Edits to a nanobody directed at a STAS/SEC14 domain-containing protein

Target, a STAS/SEC14 domain-containing protein from Stappiaceae: MIEHLTSFPDYVVAVRASGEVTRADYVQTVVPAAEAAMAKHIKVRVLIQIEDDANPSMGLILEDAVFGTRHLMSWGRIAIVSDADWVKRAYAFIRPIMPFELKLFSKAEAEEARVWITEDETAGNG

Starting nanobody, numbered sequentially along the chain: DVQLVESGGGLVQAGGSLGLSCAASGTISAINVMGWYRQAPGKQREMVATSIIAGFTKYADSAKGRFTISRDNAKNTVYLQMNSLKPEDTAVYYCNYKGLDPDFEEEDYWGQGTQVTVSS

Computed backbone of the complex, before any changes:
């Protein structure tokens, strides 16, 4: 299941993944939110909260997000919030090879993740 | 499991060119690193070029400007175009794959190798 978290600014796509995560979840929830954000912003940020019971096979869904070459230039920051061991292992492999800022936060650090993903430089561009 | 099939090795004169290919099959992680290493007789295996996702590449100093790595993600295939070959490029060239297994543990696979021989 993927839930869109709507309490973030419109340049942040924030989702919570729990239990069985399917391609239909991605297509129905993530894609529309990402497209709406990209229509308004040159750079889009992502926060993904992955619950302990989320299935590791959701990595196939990440394939679509990563291989969408038209999206790579749109990514600003990606925050992952999770205590799951498989997420920690995936992060350790992926972090050094990604061209964008990627950070892993524990669930206890969820507020720190929100602060980091919403950080602005001084907004001189209006 | 991941299986790697290399092709394209052979004999070429100094100054010549040769193209290698490596196709990966099996359980391929969405994010992986594929590349080429080589080992000359009596030497340690050394990195030649690696292709990371989204077109990011890395080259050994000895390969820069002469070799080009490229990747077809749809076929899980990596290519090495080798130009301006020198006798010191003579080696067995190995394809390498680094990725994640279904439990998200890091895994590392090697091809059988293909001989490249550059004559003077």
């Amino acid at each position: 299941m993927i839930e869109h978290l709507t309490s973030f600014p419109d340049y942040v796509v924030a989702v919570r993944a729990s239990g069985e995560v399917t391609r239909a979840d991605y297509v129905q929830t993530v894609v529309p939110a990402a497209e709406a954000a990209m229509a308004k912003h040159i750079k889009v940020r992502v926060l993904i909260q992955i619950e302990d019971d989320a299935n590791p096979s959701m990595g196939l869904i990440l394939e679509d997000a990563v291989f969408g070459t038209r999206h790579l230039m749109s990514w600003g920051r990606i925050a992952i919030v999770s205590d799951a061991d498989w997420v920690k292992r995936a992060y350790a492999f992926i972090r050094p090879i990604m061209p964008f800022e990627l950070k892993l936060f524990s669930k206890a650090e969820a507020e720190e993740a929100r602060v980091w993903i919403t950080e602005d430089e001084t907004a001189g561009n209006g | 499991d991941v299986q790697l099939v290399e092709s394209g090795g052979g004999l070429v004169q100094a100054g010549g060119s040769l193209g290698l290919s490596c196709a990966a099959s099996g359980t391929i992680s969405a994010i992986n690193v594929m590349g080429w290493y080589r080992q000359a007789p009596g030497k340690q295996r050394e990195m030649v070029a690696t292709s990371i996702i989204a077109g990011f590449t890395k080259y050994a100093d000895s390969a820069k400007g002469r070799f080009t790595i490229s990747r077809d993600n749809a076929k899980n295939t990596v290519y090495l175009q080798m130009n301006s070959l020198k006798p010191e490029d003579t080696a067995v060239y190995y394809c390498n794959y680094k990725g994640l297994d279904p439990d998200f543990e890091e895994e590392d696979y090697w091809g059988q190798g293909t001989q490249v021989t550059v004559s003077s």

All structures and binding effects described here were predicted, not measured.

Trial 1. Modelling of N32S, F56W, L100Y and D103V indicated greatly impaired binding. In the starting design, L100 in CDR3 lay against target A90 and F93, and D103 formed a backbone hydrogen bond with target R89. F56 in CDR2 rested on target P99, and N32 in CDR1 grazed F93. The variant could not be placed reliably, so crowding by the larger aromatic rings was only a possibility.

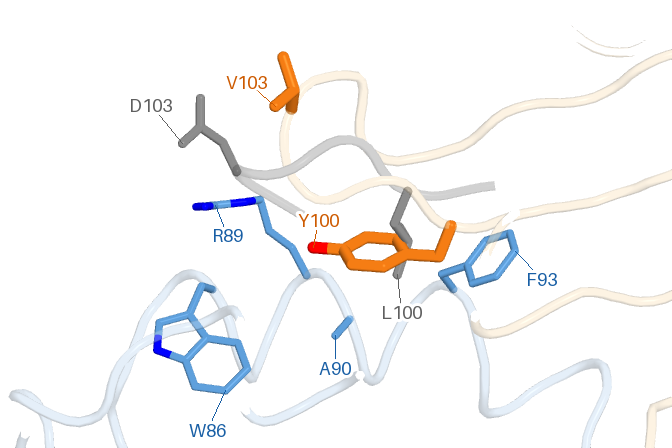
L100Y and D103V near target W86, R89, A90 and F93, with old side chains gray, new ones orange and target residues blue. The close-ups each come from a single predicted structure, whose polar contacts are dashed; the discussion ignores those that don't recur across predictions.

Trial 2. N32D, V33T, F56M and L100H were predicted to make the binder far less potent than the running best. V33 in CDR1 had contacted target I97. T33 and H100 both brought polar groups to positions facing hydrophobic side chains, a plausible cost, although no dependable pose emerged.

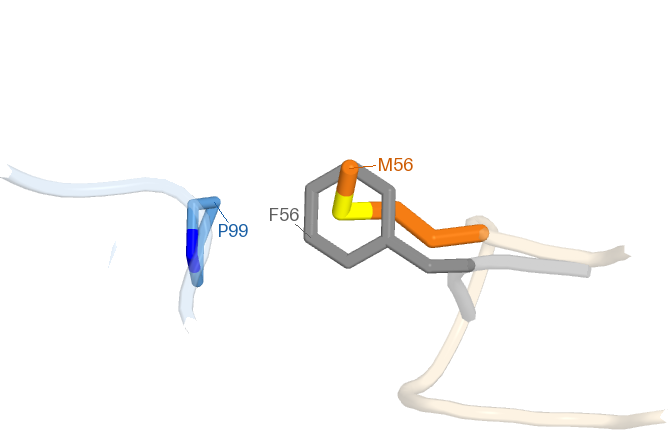
F56M near target P99, with the variant laid onto the earlier pose.

Trial 3. The sequence containing I52Y and P102Y bound more loosely in the prediction. I52 in CDR2 had leaned on target I97, whereas P102 in CDR3 made no lasting contact. Replacing proline may have loosened the loop, but the variant's position was too uncertain to explain the loss.

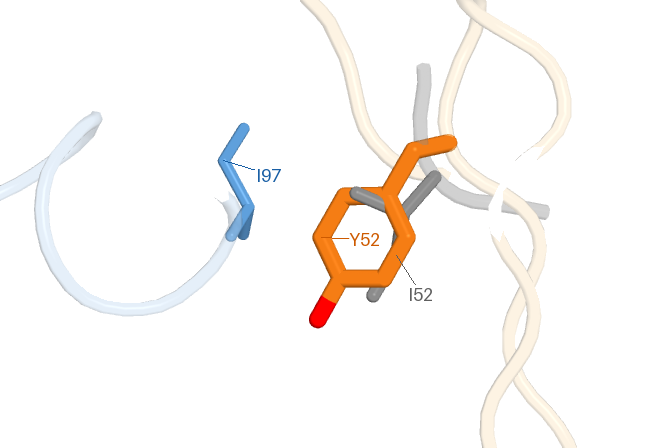
I52Y beside target I97.

Trial 4. The I31T and E106Y changes were computed to hurt binding. I31 in CDR1 had met target I94, and E106 in CDR3 had lain against target F93. Threonine offers less nonpolar surface than isoleucine and tyrosine is bulkier than glutamate, but the variant's contacts remained unresolved.

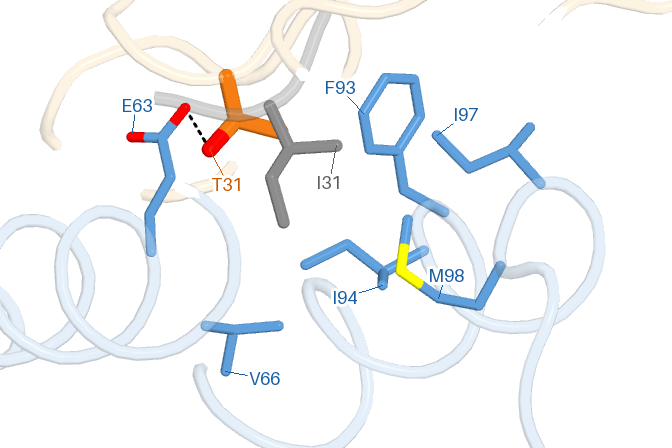
I31T among target E63, F93, I94, I97 and M98.

Trial 5. F56I, K98N, F104V and E105Q were likely a large setback, according to the prediction. In CDR3, K98 had touched target F93, and E105 had formed a salt bridge with target R89. F104 had covered target P56, W86 and A90, with a backbone hydrogen bond to R89. Shortening residues 98 and 104 may have cost packing, and Q105 lacked the charge for a salt bridge. No reliable complex was obtained.

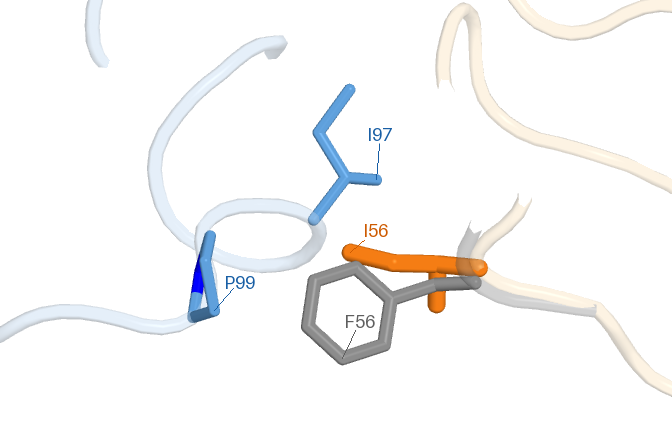
F56I near target I97 and P99, with the variant laid onto the earlier pose.

Trial 6. Model output for I31Y, K98M, P102V and F104A showed sharply impaired binding. Alanine, like valine before it, could hardly fill the space that F104 had occupied beside target W86, and Y31 put a large ring where isoleucine had met target I94. Both explanations were tentative, since the binder found no clear position.

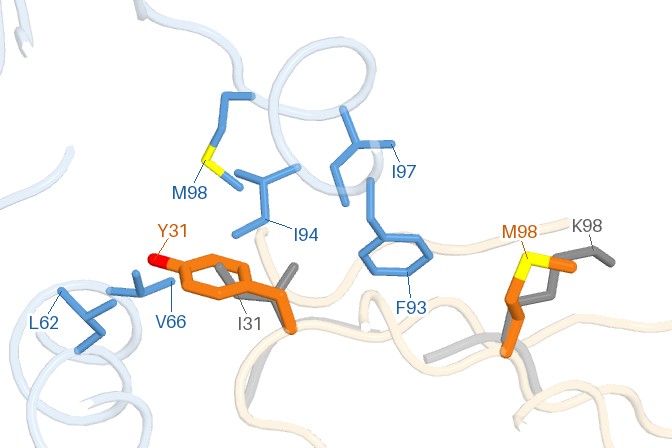
I31Y and K98M near target V66, F93, I94 and I97, with the variant laid onto the earlier pose.

Trial 7. I52Y, F56V, K98R and E105Y were predicted to make the binder more potent, and all four were carried forward. Y52 kept the contact with target I97, R98 kept that with F93, and binder L100 additionally reached target I94. V56 no longer held target P99, and Y105 lay against R89 without the salt bridge, so both interactions appeared dispensable here. Tyrosine can stack against arginine, which may have compensated. I52Y had also been part of the loss in trial 3, and no edit could be credited alone.

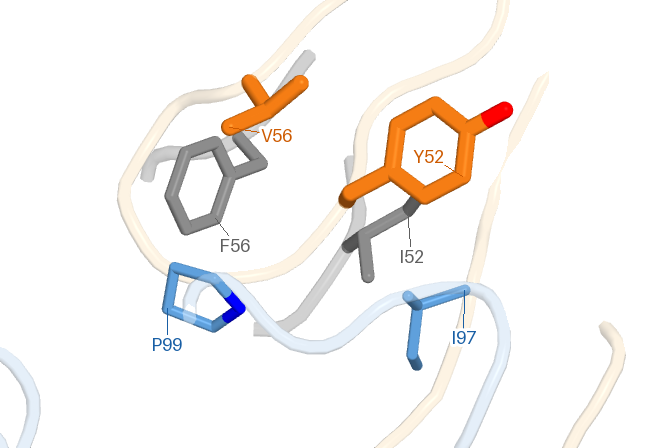
I52Y and F56V near target I97 and P99.

Trial 8. The sequence containing Y52F, R98Y, F104M and E106G was modelled as binding much more loosely than the new running best. F104 had by then spanned target P56, G59, L60, W86 and A90, while R98 and E106 both touched F93. Glycine removed one side chain from F93 and may have made CDR3 more flexible, but no trustworthy pose was available to confirm this.

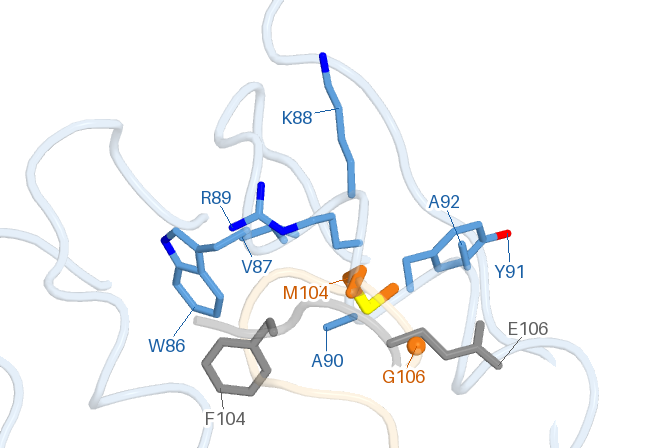
F104M and E106G near target W86, R89 and A90, with the variant laid onto the earlier pose.

Trial 9. The A54G and P102G changes hurt predicted binding severely. A54 in CDR2 had contacted target L72, whereas G54 only brushed F67. The binder shifted, and its I53 lost contact with target M98. Residue 102 made no stable contact before or after. Glycine frees the backbone, so the edits may have relaxed loops that held other side chains in place.

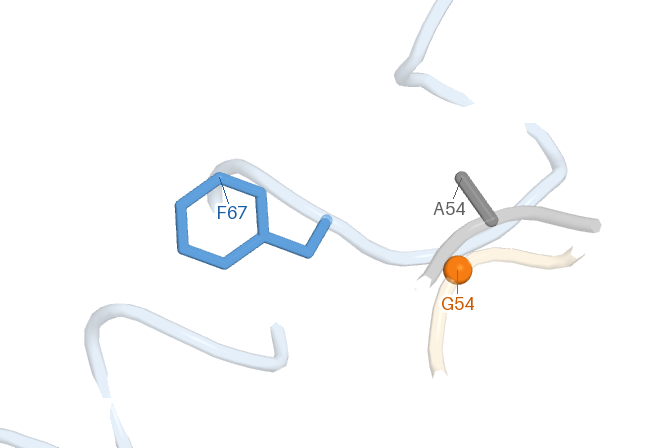
A54G near target F67, with the old binder laid onto the new pose.

Trial 10. A30L, N32S, L100V and E106Q were likely a major setback in modelled binding. A30 in CDR1 had sat at the edge of target E63 and D64, an acidic spot perhaps ill suited to leucine. The shorter V100 may have failed to span target A90, F93 and I94 as L100 had. The variant's placement stayed uncertain.

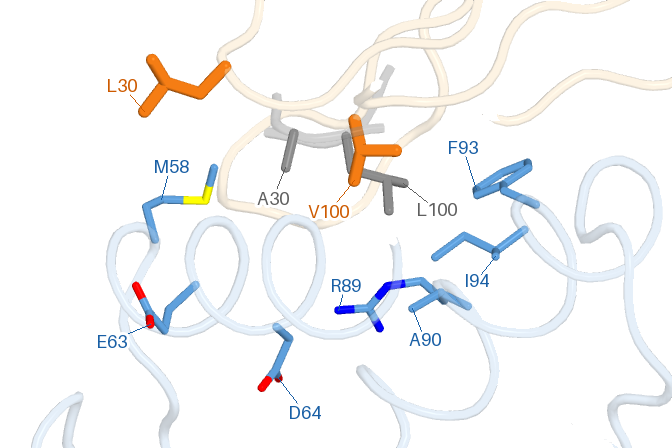
L100V and A30L near target E63, D64, A90, F93 and I94.

Trial 11. Modelling of D103I and Y105K indicated greatly impaired binding, with no well-defined complex. Both original residues had engaged target R89, D103 through a backbone hydrogen bond and Y105 through packing. Removing a negative charge and adding a positive one beside this arginine may have been electrostatically unfavorable.

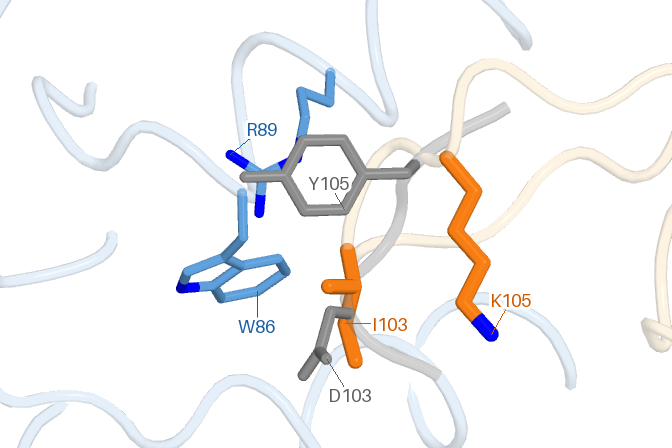
D103I and Y105K near target W86 and R89, with the variant laid onto the earlier pose.

Trial 12. F104M and E106L were predicted to make the binder more potent, and both joined the running best. M104 gave up target P56, retained G59, L60, W86 and A90, and formed a backbone hydrogen bond with R89. L106 met target F93 as glutamate had, but with a nonpolar side chain that presumably suited the ring better. Binder I31 gained contact with target M98, V33 reached F93, and the backbones of binder P102 and target S57 became hydrogen bonded. F104M had also appeared in trial 8, which suggested that the companion edits had caused that loss.

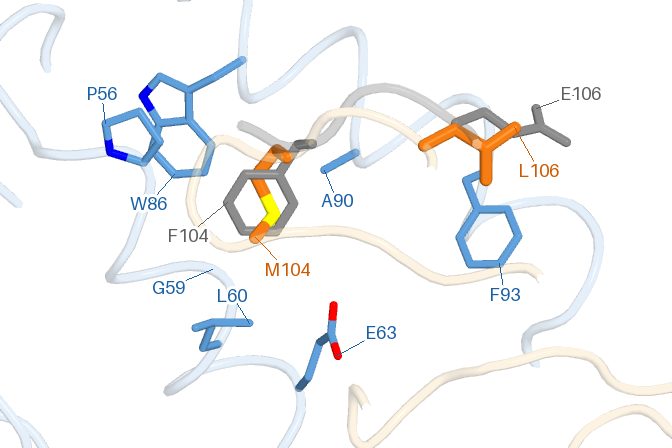
F104M and E106L among target P56, G59, L60, W86, A90 and F93.

Trial 13. The sequence containing Y52F, I53V, G99N and L106R bound far more loosely in the prediction. I53 had bridged target F67 and M98, and binder G99 had lain just within reach of F93. Valine shortened that bridge, asparagine added bulk, and R106 returned a charge to the vicinity of F93. Without a credible pose, these possible costs could not be separated.

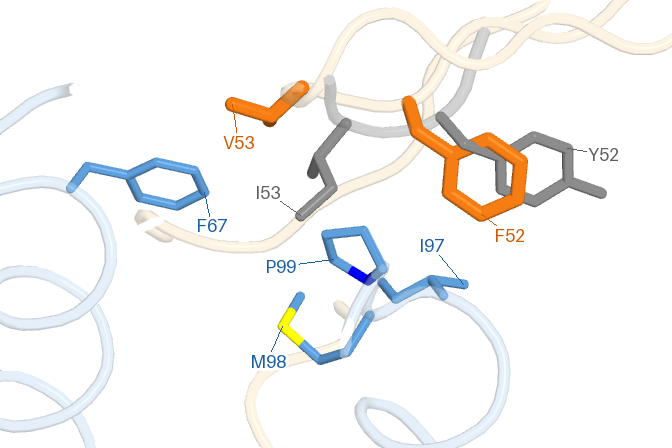
Y52F and I53V near target F67, I97 and M98, with the variant laid onto the earlier pose.

Trial 14. The A30G, R98E, Y105E and D108N changes were computed to hurt binding greatly. A30 had contacted target E63 and formed a backbone hydrogen bond with it, whereas G30 only skimmed it. E98 still met target F93, N108 remained out of contact, and M104 regained target P56. E105 restored the salt bridge with R89, but binder I31 and I53 lost target M98, and V33 lost I97. The lost hydrophobic packing may have outweighed the recovered charge pair.

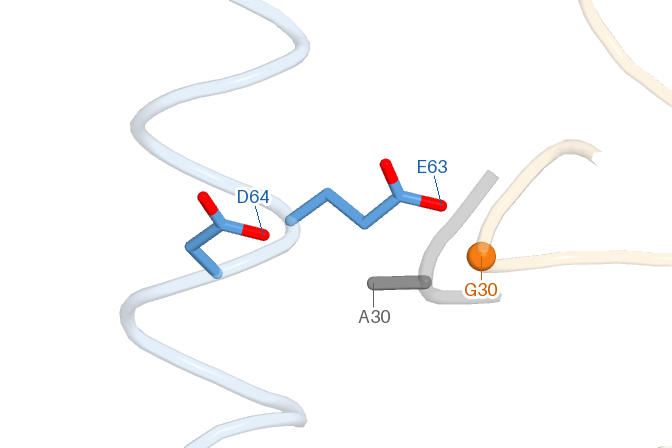
A30G beside target E63 and D64.

Trial 15. V33N, Y52F, D101T and D103Q were likely a large setback in predicted binding. V33 had lain against target F93 and I97, a hydrophobic site where an amide would be costly to bury. D101 had only grazed target L60, and Q103 removed a negative charge near R89. The pose was unresolved. Y52F had now featured in three losses, always alongside other edits.

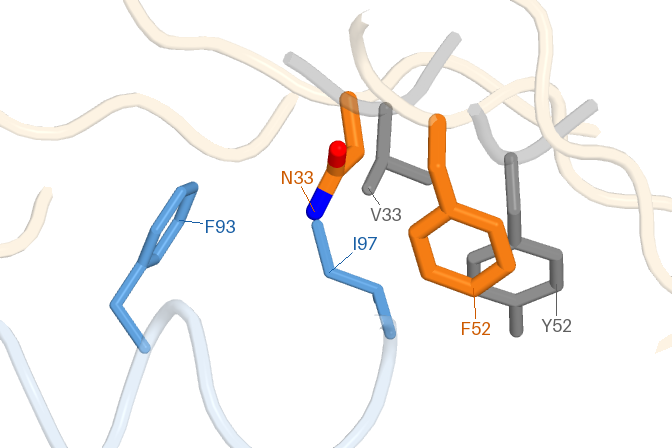
V33N and Y52F near target F93 and I97.

Trial 16. Model output for I53V and A54G showed strongly impaired binding and no settled position. A54 had no lasting target contact in this running best, so its role may have been to shape CDR2. A looser loop and a shorter side chain at 53 could both have weakened packing on target F67 and M98.

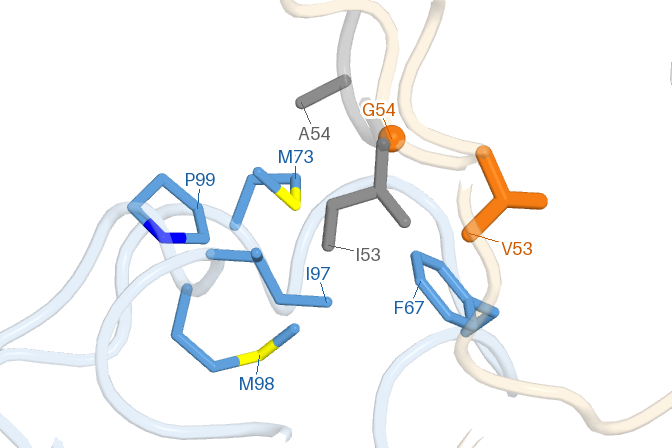
I53V and A54G near target F67, I97 and M98, with the variant laid onto the earlier pose.

Trial 17. A30S and N32D were predicted to make the binder far less potent. A30 had adjoined target E63, while N32 made only marginal contact with F93. Aspartate may have been unwelcome near that ring and the acidic E63 and D64, but no reliable pose emerged and the contacts did not explain so large a loss.

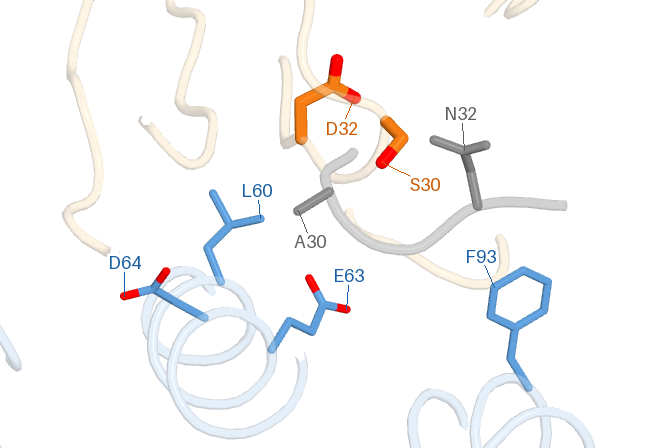
A30S and N32D near target L60, E63, D64 and F93.

Trial 18. The sequence containing S29P, I31D, I53F and Y105A was modelled as binding much more loosely, in a different pose. I31 had touched target E63, F67, I94, I97 and M98, with a backbone hydrogen bond to E63. D31 instead formed a salt bridge with target R70 and a hydrogen bond to its backbone. F53 also moved to R70, and neither P29 nor A105 held a contact. A charge at 31 was probably incompatible with the original, largely hydrophobic site.

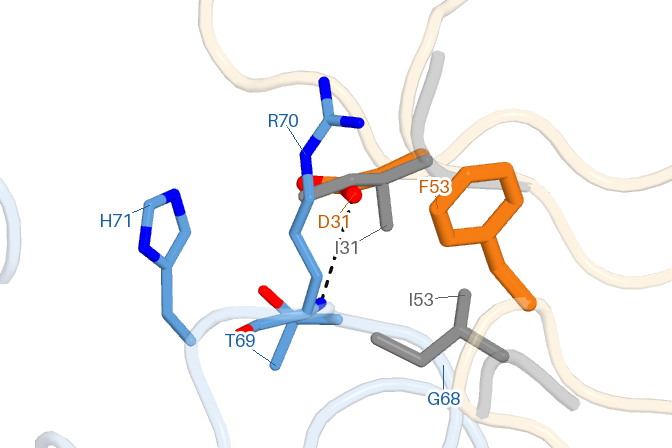
I31D and I53F near target G68, T69, R70 and H71, with the old binder laid onto the new pose.

The best design overall came from trial 12 and carried I52Y, F56V, K98R, F104M, E105Y and E106L. Its predicted binding was far better than that of the start, with moderate confidence in the interface.

Final sequence: DVQLVESGGGLVQAGGSLGLSCAASGTISAINVMGWYRQAPGKQREMVATSYIAGVTKYADSAKGRFTISRDNAKNTVYLQMNSLKPEDTAVYYCNYRGLDPDMYLEDYWGQGTQVTVSS

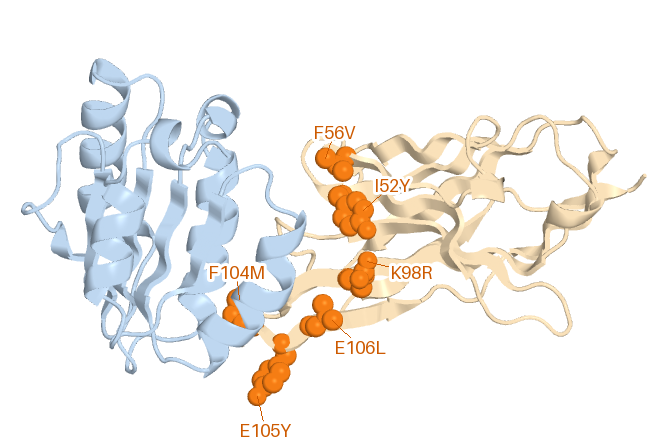
The whole final complex, with the target pale blue, the binder pale orange and side chains that differ from the start as orange spheres.

No edit was tested alone, so preferences at individual positions remain inferences. The predictions favored nonpolar coverage of the target's helical surface around F67, F93, I94 and I97, extending to loop residue M98. Aliphatic I31, V33, I53, L100 and L106 of the binder supplied this, together with Y52 on target I97 and the long R98 on F93. They also favored a large hydrophobic side chain at binder position 104, methionine or phenylalanine, against target L60, W86 and A90. Backbone hydrogen bonds linked binder A30 and I31 to target E63, P102 to S57, and D103 and M104 to R89, against which Y105 also lay.

The predictions disfavored variants with polar residues at binder positions 31 or 33, short side chains at 104, glycine at 30, 54, 102 or 106, or replacements of N32, I53, L100 or D103. Salt bridges to target R89 or R70 did not make up for predicted losses that came with reduced hydrophobic packing.